A tryptophan in the loop just ahead of the active-site cysteines was the landmark of this site on Thioredoxin-T, from Drosophilinae. It belongs to the WCGPC motif familiar from thioredoxins, and it lay under the first helix of a 92-residue helical minibinder.

The target sequence: MVYPVRNKDDLDQQLILAEDKLVVIDFYADWCGPCKIIAPKLDELAHEYSDRVVVLKVNVDENEDITVEYNVNSMPTFVFIKGGNVLELFVGCNSDKLAKLMEKHAGVYTDEAADVKAVHIDGECIVDLTAESSESDNDNNNVNEVSAHDENAVLEH

The starting binder: SVDREIEERMVLFRVWRQRAQYKAAEPDLMKNYGVFLELREKFRRLEEAIEELIKRADEEQRRRLEELLREVREMIRILSRIIERIEREARQ

Here is the predicted structure of the unmutated complex.
């Protein structure tokens, strides 16, 4: 079961209760389409790994302080934590990648994941307007142009 | 610290920008009128906070804040255009 975090104190308590289990935090928003796409798979994984993984979700609109603390700039972001340490971030909605990362970090085989800043970004599921768009049109950084109302707003989906 | 305040404001900016982007991509802009008003107000308050923070910033921090300020102002302009279009269409 994916546990909805109520506030920062609640998150801190859940992290303590998790002890040495893997904690996966899903940072999401109700307006985020890709967040909705991956949610059923996260539910399945939470059930499958219920003995070894604590799965939490944080609504960024209701928990701006937590979102700032974890430096979450895009949704969905999954933060993998064990023993209070961030192991990895995954940004995106690719179910296979999420499942592989969960298996990687949930096992007793702690790889020598010396790099806690590993970030995986799945561009397929994310409109990332902060990246220099190498797709077509307007190679300017179009994050400054939500531009929804030039007759043909150029929104990357 | 000033650095911490800069980072906090950058995160909030990016989250609010993403919300604006998703809402602007939805088929019915009129339905999201209230959201665009809310976001523009959030960006205006962020603009004010950055202007105050610049007064306490060293040269490197000021440069970062001025770049963020430009981005915030651009979002305000974009949202204002969306809001004006909705308001014009509502008068029809």
């Amino acid at each position: 079961m994916v546990y909805p975090v109520r506030n920062k104190d609640d998150l801190d308590q859940q992290l303590i209760l998790a002890e040495d289990k893997l904690v996966v935090i899903d940072f999401y928003a109700d307006w985020c389409g890709p967040c909705k796409i991956i949610a059923p798979k996260l539910d399945e994984l939470a059930h499958e790994y219920s003995d070894r993984v604590v799965v939490l979700k944080v609504n960024v609109d209701e928990n701006e302080d937590i979102t700032v603390e974890y430096n979450v700039n895009s949704m969905p972001t999954f933060v993998f934590i064990k023993g209070g340490n961030v192991l990895e971030l995954f940004v995106g909605c690719n179910s296979d990648k999420l499942a592989k990362l969960m298996e990687k970090h949930a096992g007793v085989y702690t790889d020598e994941a010396a790099d806690v800043k590993a970030v995986h970004i799945d561009g397929e599921c994310i409109v990332d307007l902060t990246a220099e768009s190498s797709e077509s049109d307007n190679d300017n950084n179009n994050v400054n142009e939500v531009s929804a109302h030039d007759e043909n707003a150029v929104l990357e989906h | 610290s000033v650095d911490r305040e800069i980072e906090e404001r950058m995160v909030l900016f990016r989250v609010w920008r993403q919300r604006a982007q998703y809402k602007a991509a939805e088929p019915d802009l009129m339905k999201n009128y209230g959201v665009f008003l809310e976001l523009r107000e959030k960006f205006r308050r962020l603009e004010e906070a950055i202007e105050e923070l610049i007064k306490r910033a060293d040269e490197e921090q000021r440069r970062r804040l001025e770049e963020l300020l430009r981005e915030v102002r651009e979002m305000i302009r974009i949202l204002s255009r969306i809001i004006e279009r909705i308001e014009r269409e509502a008068r029809q």

Nothing was measured at the bench, so every structure here is a model and every effect was judged from the computed quality of the interface.

At the start, the binder's first helix spanned two patches. Its E8, V11 and L12 lay on the target helix carrying E64, T67 and V68, while farther along its Q18, R19 and Y22 gathered around the target's W31. In between, binder R14 hydrogen-bonded to target N73 and binder V15 rested on target M75. Binder W16 donated a hydrogen bond to target E64, which also formed a salt bridge with K42 from the binder's second helix. Each mutant was made from the current lead and compared with it.

## Mutant 1: positions 21 and 22

The first mutant combined Q to E at position 21 with Y to R at position 22. Q21 had rested against the target's L129, and Y22 against its W31, C32 and P34.

The pair ranked far worse, and the starting design stayed the lead. No reliable complex emerged, so there were no new contacts to read. Both substitutions put charge against largely nonpolar surface, a plausible cost, but their effects could not be separated.

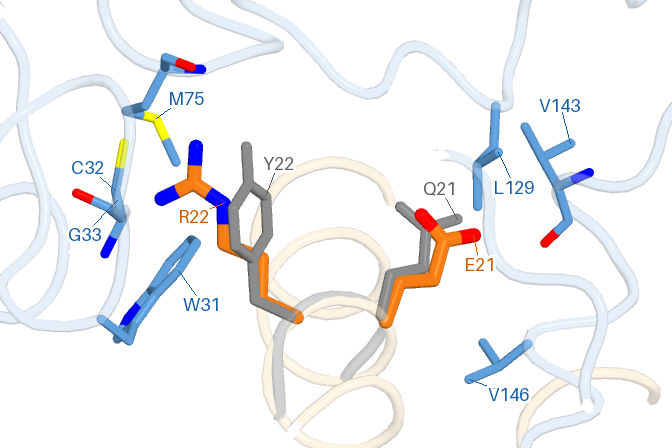
Q to E at position 21 and Y to R at position 22, overlaid on the earlier pose near target W31, C32 and L129, with old side chains gray, new ones orange and target residues blue. The close-ups each come from a single predicted structure, whose polar contacts are dashed; a bond that most other predictions lack is treated as absent in the text.

## Mutant 2: position 17

Next came R to L at position 17, in the first helix, where the arginine only grazed the target's T130.

The predicted effect was positive, and L17 was carried forward in the new lead. The leucine made no consistent contact with the target; the binder moved somewhat, and its Y22 lost touch with target C32. The contacts did not explain the gain, though leucine suits a helix and may have been easier to accommodate at the interface rim than a long, charged side chain.

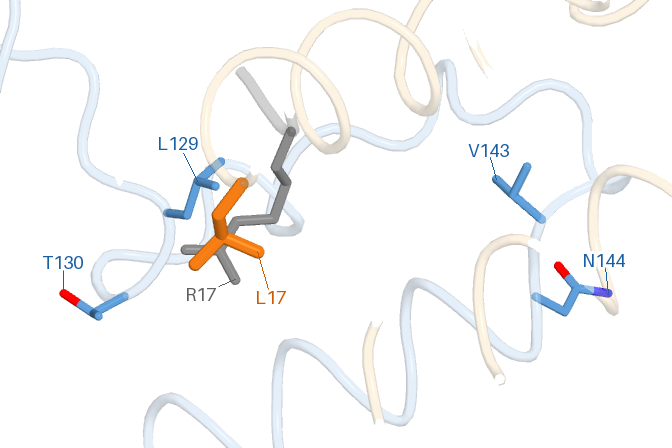
R to L at position 17, with target L129, T130, V143 and N144.

## Mutant 3: position 81

In the binder's third helix, the substitution was R to I at position 81. The arginine had no lasting contact with the target.

This was predicted to be harmless, ranking about level with the current lead, and it was not kept. The isoleucine also stayed clear of the target, despite some movement of the binder. Presumably neither charge nor shape mattered much this far from the interface.

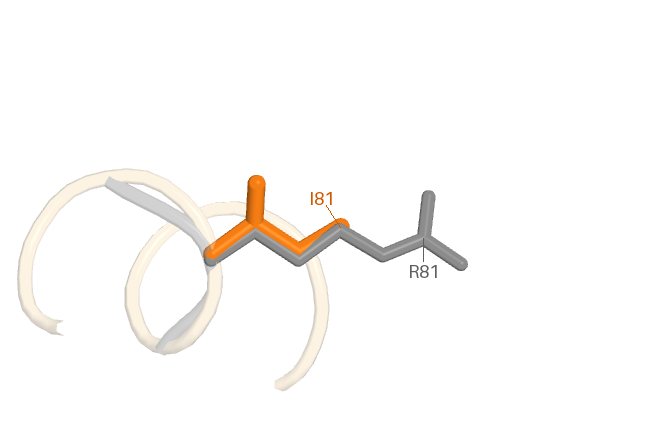
R to I at position 81, with the old binder overlaid on the new pose and no target residue near enough to draw.

## Mutant 4: position 27

The substitution P to V at position 27 fell in the loop after the binder's first helix, where the proline made no regular contact with the target.

It was predicted to be highly damaging and was dropped. Valine did not engage the target either, but the binder resettled: its V11 left target T67, while its R81 gained a salt bridge to target E156. Proline restricts the backbone, so it may have held the turn that positioned the binding helix.

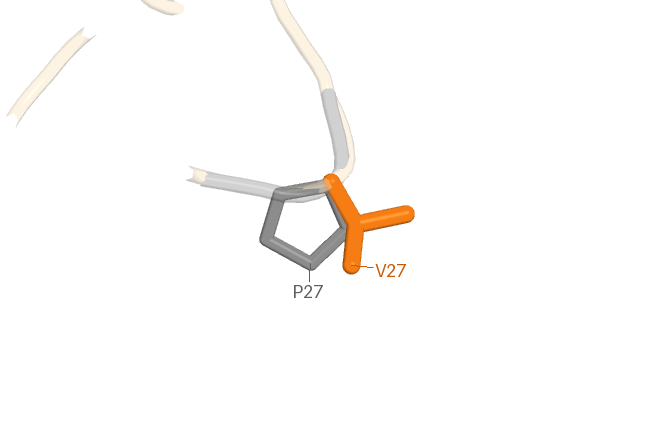
P to V at position 27, with the old binder overlaid on the new pose and no target residue within drawing range.

## Mutant 5: position 22

Here the only substitution was Y to L at position 22. In the current lead, the tyrosine lay against the target's W31, P34 and V127.

The mutant ranked far below the lead, and the model could not place it with confidence. Leucine preserved nonpolar character but gave up the ring, the hydroxyl and some reach. A broad aromatic face probably suited the tryptophan and proline better than a branched aliphatic chain did.

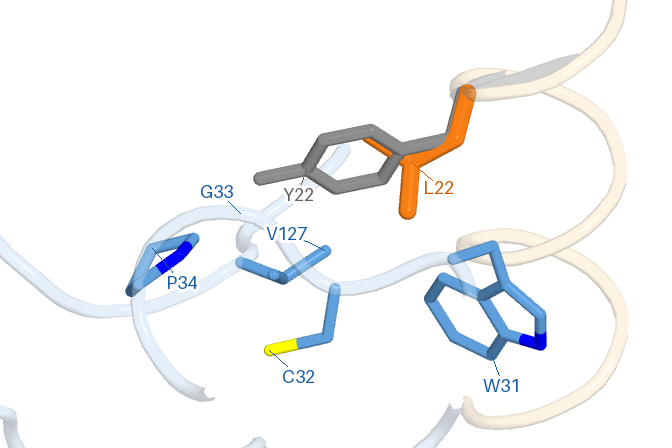
Y to L at position 22, overlaid on the earlier pose beside target W31, C32, P34 and V127.

## Mutant 6: position 19

Binder R19 also leaned on the target's W31, and this mutant made the substitution R to V at position 19.

The predicted effect was strongly negative, leaving the lead unchanged and no trustworthy pose to inspect. Arginine can lay its long chain and flat, charged tip along an indole ring. Valine offers neither feature and is less comfortable in a helix, any of which could have contributed.

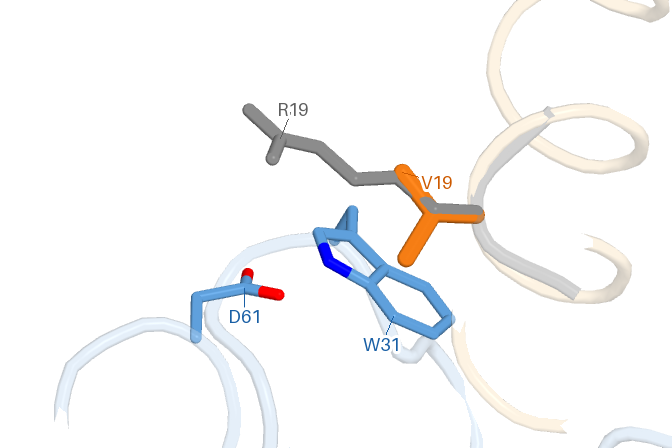
R to V at position 19, overlaid on the earlier pose with target W31 and D61.

## Mutant 7: positions 19 and 21

This mutant paired R to W at position 19 with Q to G at position 21. The original side chains had touched target W31 and L129, respectively.

Together they were predicted to be very harmful and were discarded. The binder's placement became uncertain. Tryptophan supplied bulk without charge, while glycine removed a side chain and may have loosened the helix; either or both could have been responsible.

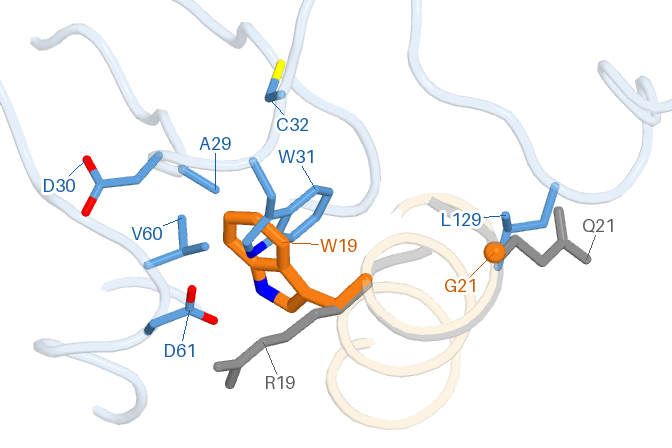
R to W at position 19 and Q to G at position 21, overlaid on the earlier pose near target D30, W31, D61 and L129.

## Mutant 8: positions 11 and 19

Another pairing joined V to L at position 11 with R to M at position 19. V11 had nestled among the target's T67, V68 and N71, and R19 had lain on its W31.

The result ranked far worse, with no dependable binding arrangement, and the lead stood. Methionine kept a long, flexible chain but lacked the positive tip, and leucine enlarged a closely surrounded side chain. Neither could be blamed individually.

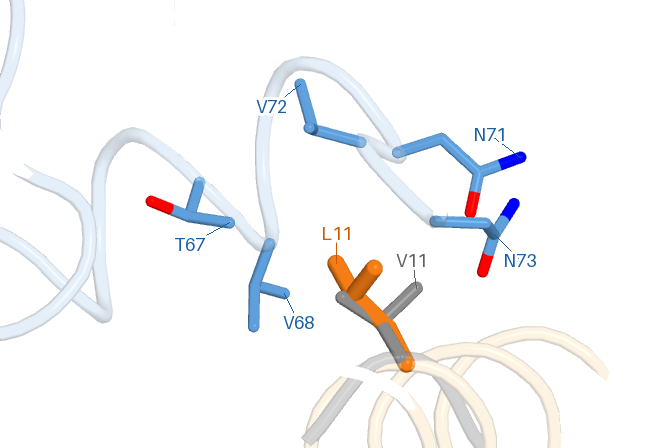
V to L at position 11, overlaid on the earlier pose among target T67, V68, N71 and N73.

## Mutant 9: position 12

With L to F at position 12, the change fell on a leucine that sat against the target's E64 and V68.

Phenylalanine was predicted to be severely damaging and was not retained. The model offered no convincing complex. A likely reading is that the larger, rigid ring could not fit where the two helices met.

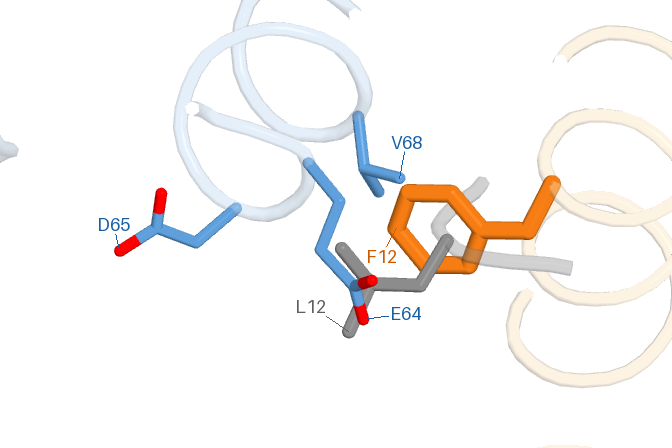
L to F at position 12, facing target E64, D65 and V68.

## Mutant 10: positions 7 and 8

Near the start of the binder's first helix, E to R at position 7 came together with E to K at position 8. E7 had brushed the target's N71, and E8 had rested on its V68.

The pair was predicted to be advantageous, and both substitutions joined L17 in the current lead. With the binder slightly repositioned, K8 still rested on V68, and R7 made glancing contact with target V68, E69 and N71. This stretch of the target is acidic, with E64, D65 and E69, so exchanging negative charges for positive ones probably improved the electrostatic match. No new salt bridge appeared, however, and the credit could not be divided.

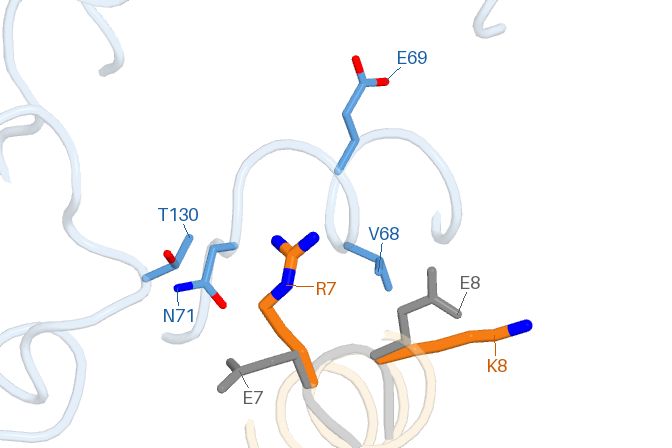
E to R at position 7 and E to K at position 8, with the old binder overlaid on the new pose near target V68, E69 and N71.

## Mutant 11: position 19

The next substitution was R to Y at position 19, where the arginine still lay against target W31.

It ranked much worse than the current lead and was set aside. Tyrosine did reach W31, but the binder slid, losing the contact of its L12 with V68, the hydrogen bond from its R14 to N73 and the salt bridge from its K42 to E64. Touching W31 was evidently not enough. Every replacement tried here lacked arginine's combination of flexible reach and positive charge, which may have suited a tryptophan with acidic neighbours.

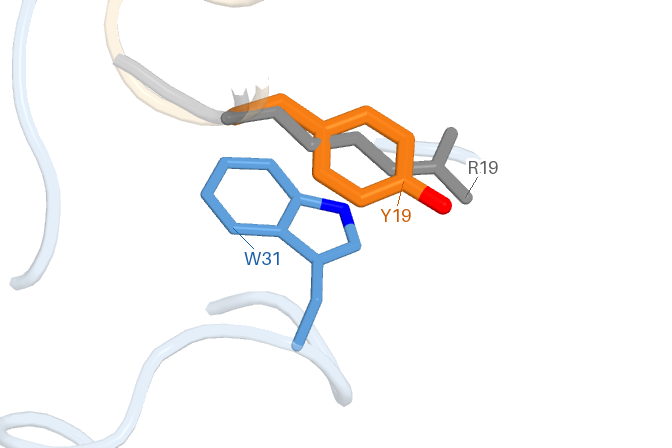
R to Y at position 19 beside target W31, with the old binder overlaid on the new pose.

## Mutant 12: position 23

One helical turn farther on, K23 also touched target W31 in the current lead. This mutant carried K to Y at position 23.

Its predicted effect was sharply negative, so the lysine stayed. The tyrosine contacted W31, but with the binder docked in a different way. As at position 19, a flexible, positive side chain seemed to fit the existing arrangement better than an added ring.

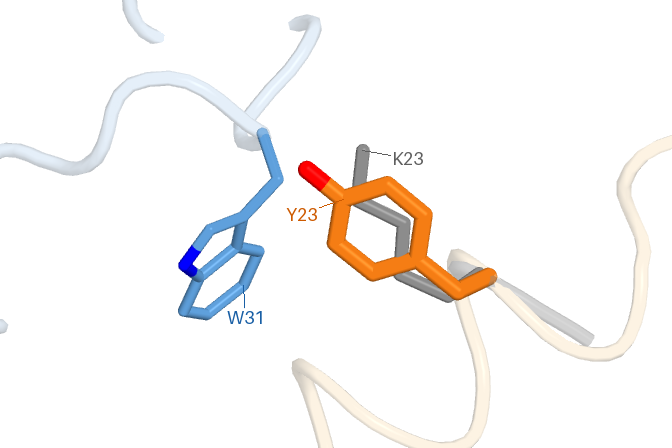
K to Y at position 23 beside target W31, with the old binder overlaid on the new pose.

## Mutant 13: position 22

Y to L at position 22 was tried again, now with R7 and K8 present. In this lead, the tyrosine touched target W31, P34 and V146.

The substitution was predicted to be very harmful and was not adopted. Leucine held on to W31 alone. Binder V15 came against W31 as the helix moved, while the L12 contact with target V68, the R14 hydrogen bond to N73 and the K42 salt bridge to E64 all disappeared. This suggested that tyrosine's reach from W31 to P34 helped keep the whole helix in register.

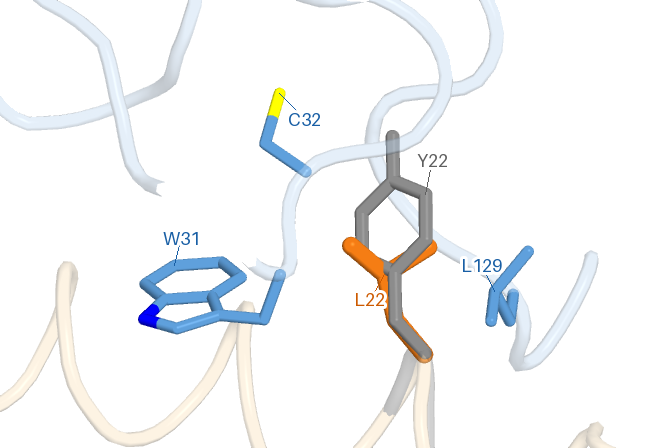
Y to L at position 22, with the old binder overlaid on the new pose near target W31, C32 and L129.

## Mutant 14: position 18

The substitution Q to R at position 18 altered the middle of the interface. The glutamine had fitted against target W31 and S74, hydrogen-bonding to S74 and to the backbone of target M75.

Arginine ranked far worse, and the lead was unchanged. The binder adopted another pose, in which R18 touched W31 and L129 and bonded to the backbone of target D128. Glutamine's compact amide can both donate and accept hydrogen bonds; the longer arginine, a donor only, probably could not take its place.

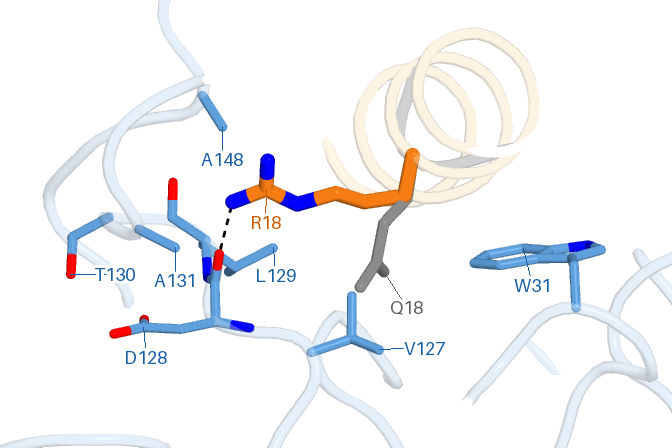
Q to R at position 18, with the old binder overlaid on the new pose near target W31, D128 and L129.

## Mutant 15: position 11

V to I at position 11 added a single carbon to the valine lodged among target T67, V68 and N71.

The change was predicted to be strongly damaging and was rejected. Isoleucine retained only N71. As the binder adjusted, its W16 came against E64 and its R19 against D61, but R14 no longer lay against N73, Q18 lost its hydrogen bond to the target's M75 backbone, and Y22 left P34. There seemed to be little spare room here, consistent with the earlier leucine result, although that mutant carried a second substitution.

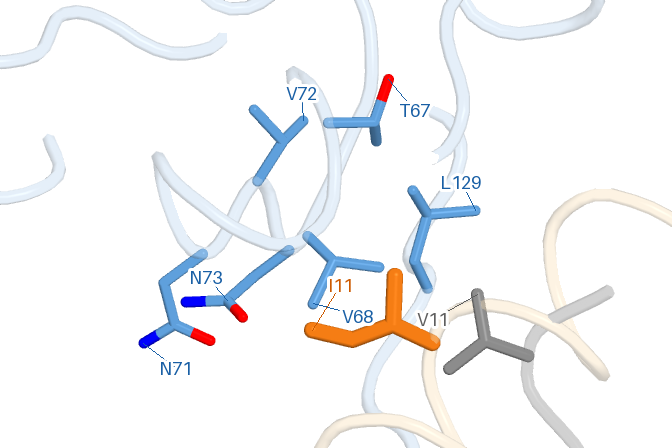
V to I at position 11, among target T67, V68, N71 and N73.

## Mutant 16: position 14

This mutant introduced R to N at position 14. The arginine had both rested against and hydrogen-bonded to the target's N73.

Asparagine was predicted to be helpful, and it was carried forward. It kept both interactions with N73 as the binder shifted. A short amide may have made that bond with less flexibility to give up, though the contacts alone did not account for the improvement.

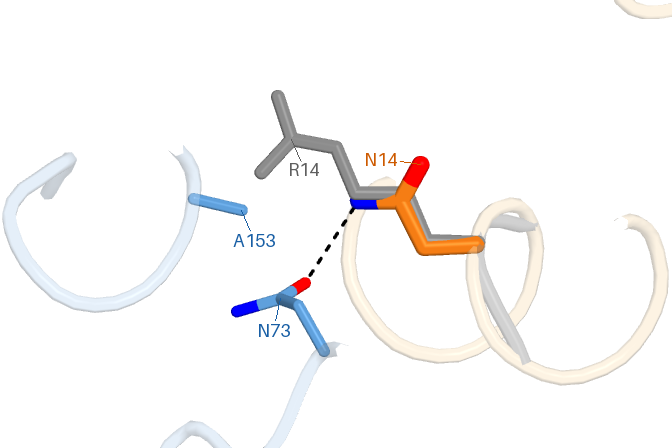
R to N at position 14, with the old binder overlaid on the new pose near target N73 and A153.

## The final design

The best design was mutant 16, which carried R7, K8, N14 and L17. It ranked far better than the start, and its interface was predicted with confidence.

Its sequence: SVDREIRKRMVLFNVWLQRAQYKAAEPDLMKNYGVFLELREKFRRLEEAIEELIKRADEEQRRRLEELLREVREMIRILSRIIERIEREARQ

The core contacts persisted, and the binder also engaged the target's C-terminal extension. Binder L17 now touched V146, Q21 touched V143, A25 touched L129, and the backbone of A24 hydrogen-bonded to N140. From the third helix, the binder's own M75 met target V146, and its I78 met N142 and V143. Contacts with this extension had varied between leads, so they deserved less weight.

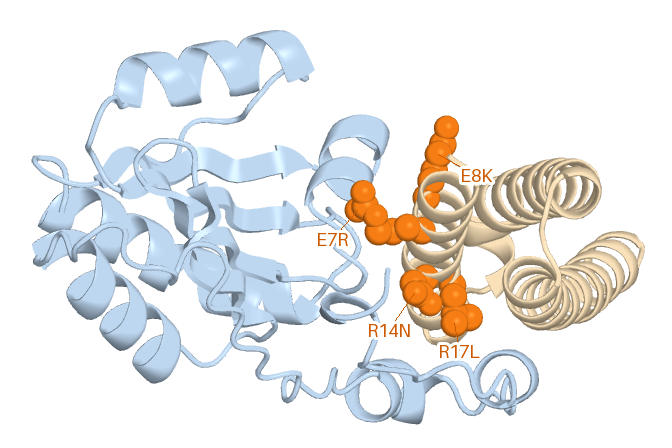
The final complex, with the target pale blue, the binder pale orange and side chains that differ from the start shown as orange spheres.

## What the target wants

The predictions favored one well-registered helix bridging the target's W31 and its E64 to N71 stretch. Around W31, they preferred a binder with tyrosine at 22 reaching to P34, flexible positive side chains at 19 and 23, and glutamine at 18 bonding to the target's M75 backbone. At the other patch, they favored closely fitting aliphatic residues, valine at 11 and leucine at 12, with positive charge at 7 and 8, tested only as a pair.

A short amide at binder position 14 suited target N73, and leucine was preferred to arginine at 17. Binder V15 on target M75, and W16 and K42 on target E64, also belonged to the modelled interface but were never varied.

The predictions argued against extra bulk at 11 or 12, tyrosine at 19 or 23, valine at 19, arginine at 18 and loss of the ring at 22. They also favored keeping the loop proline at 27, even though it made no lasting contact with the target.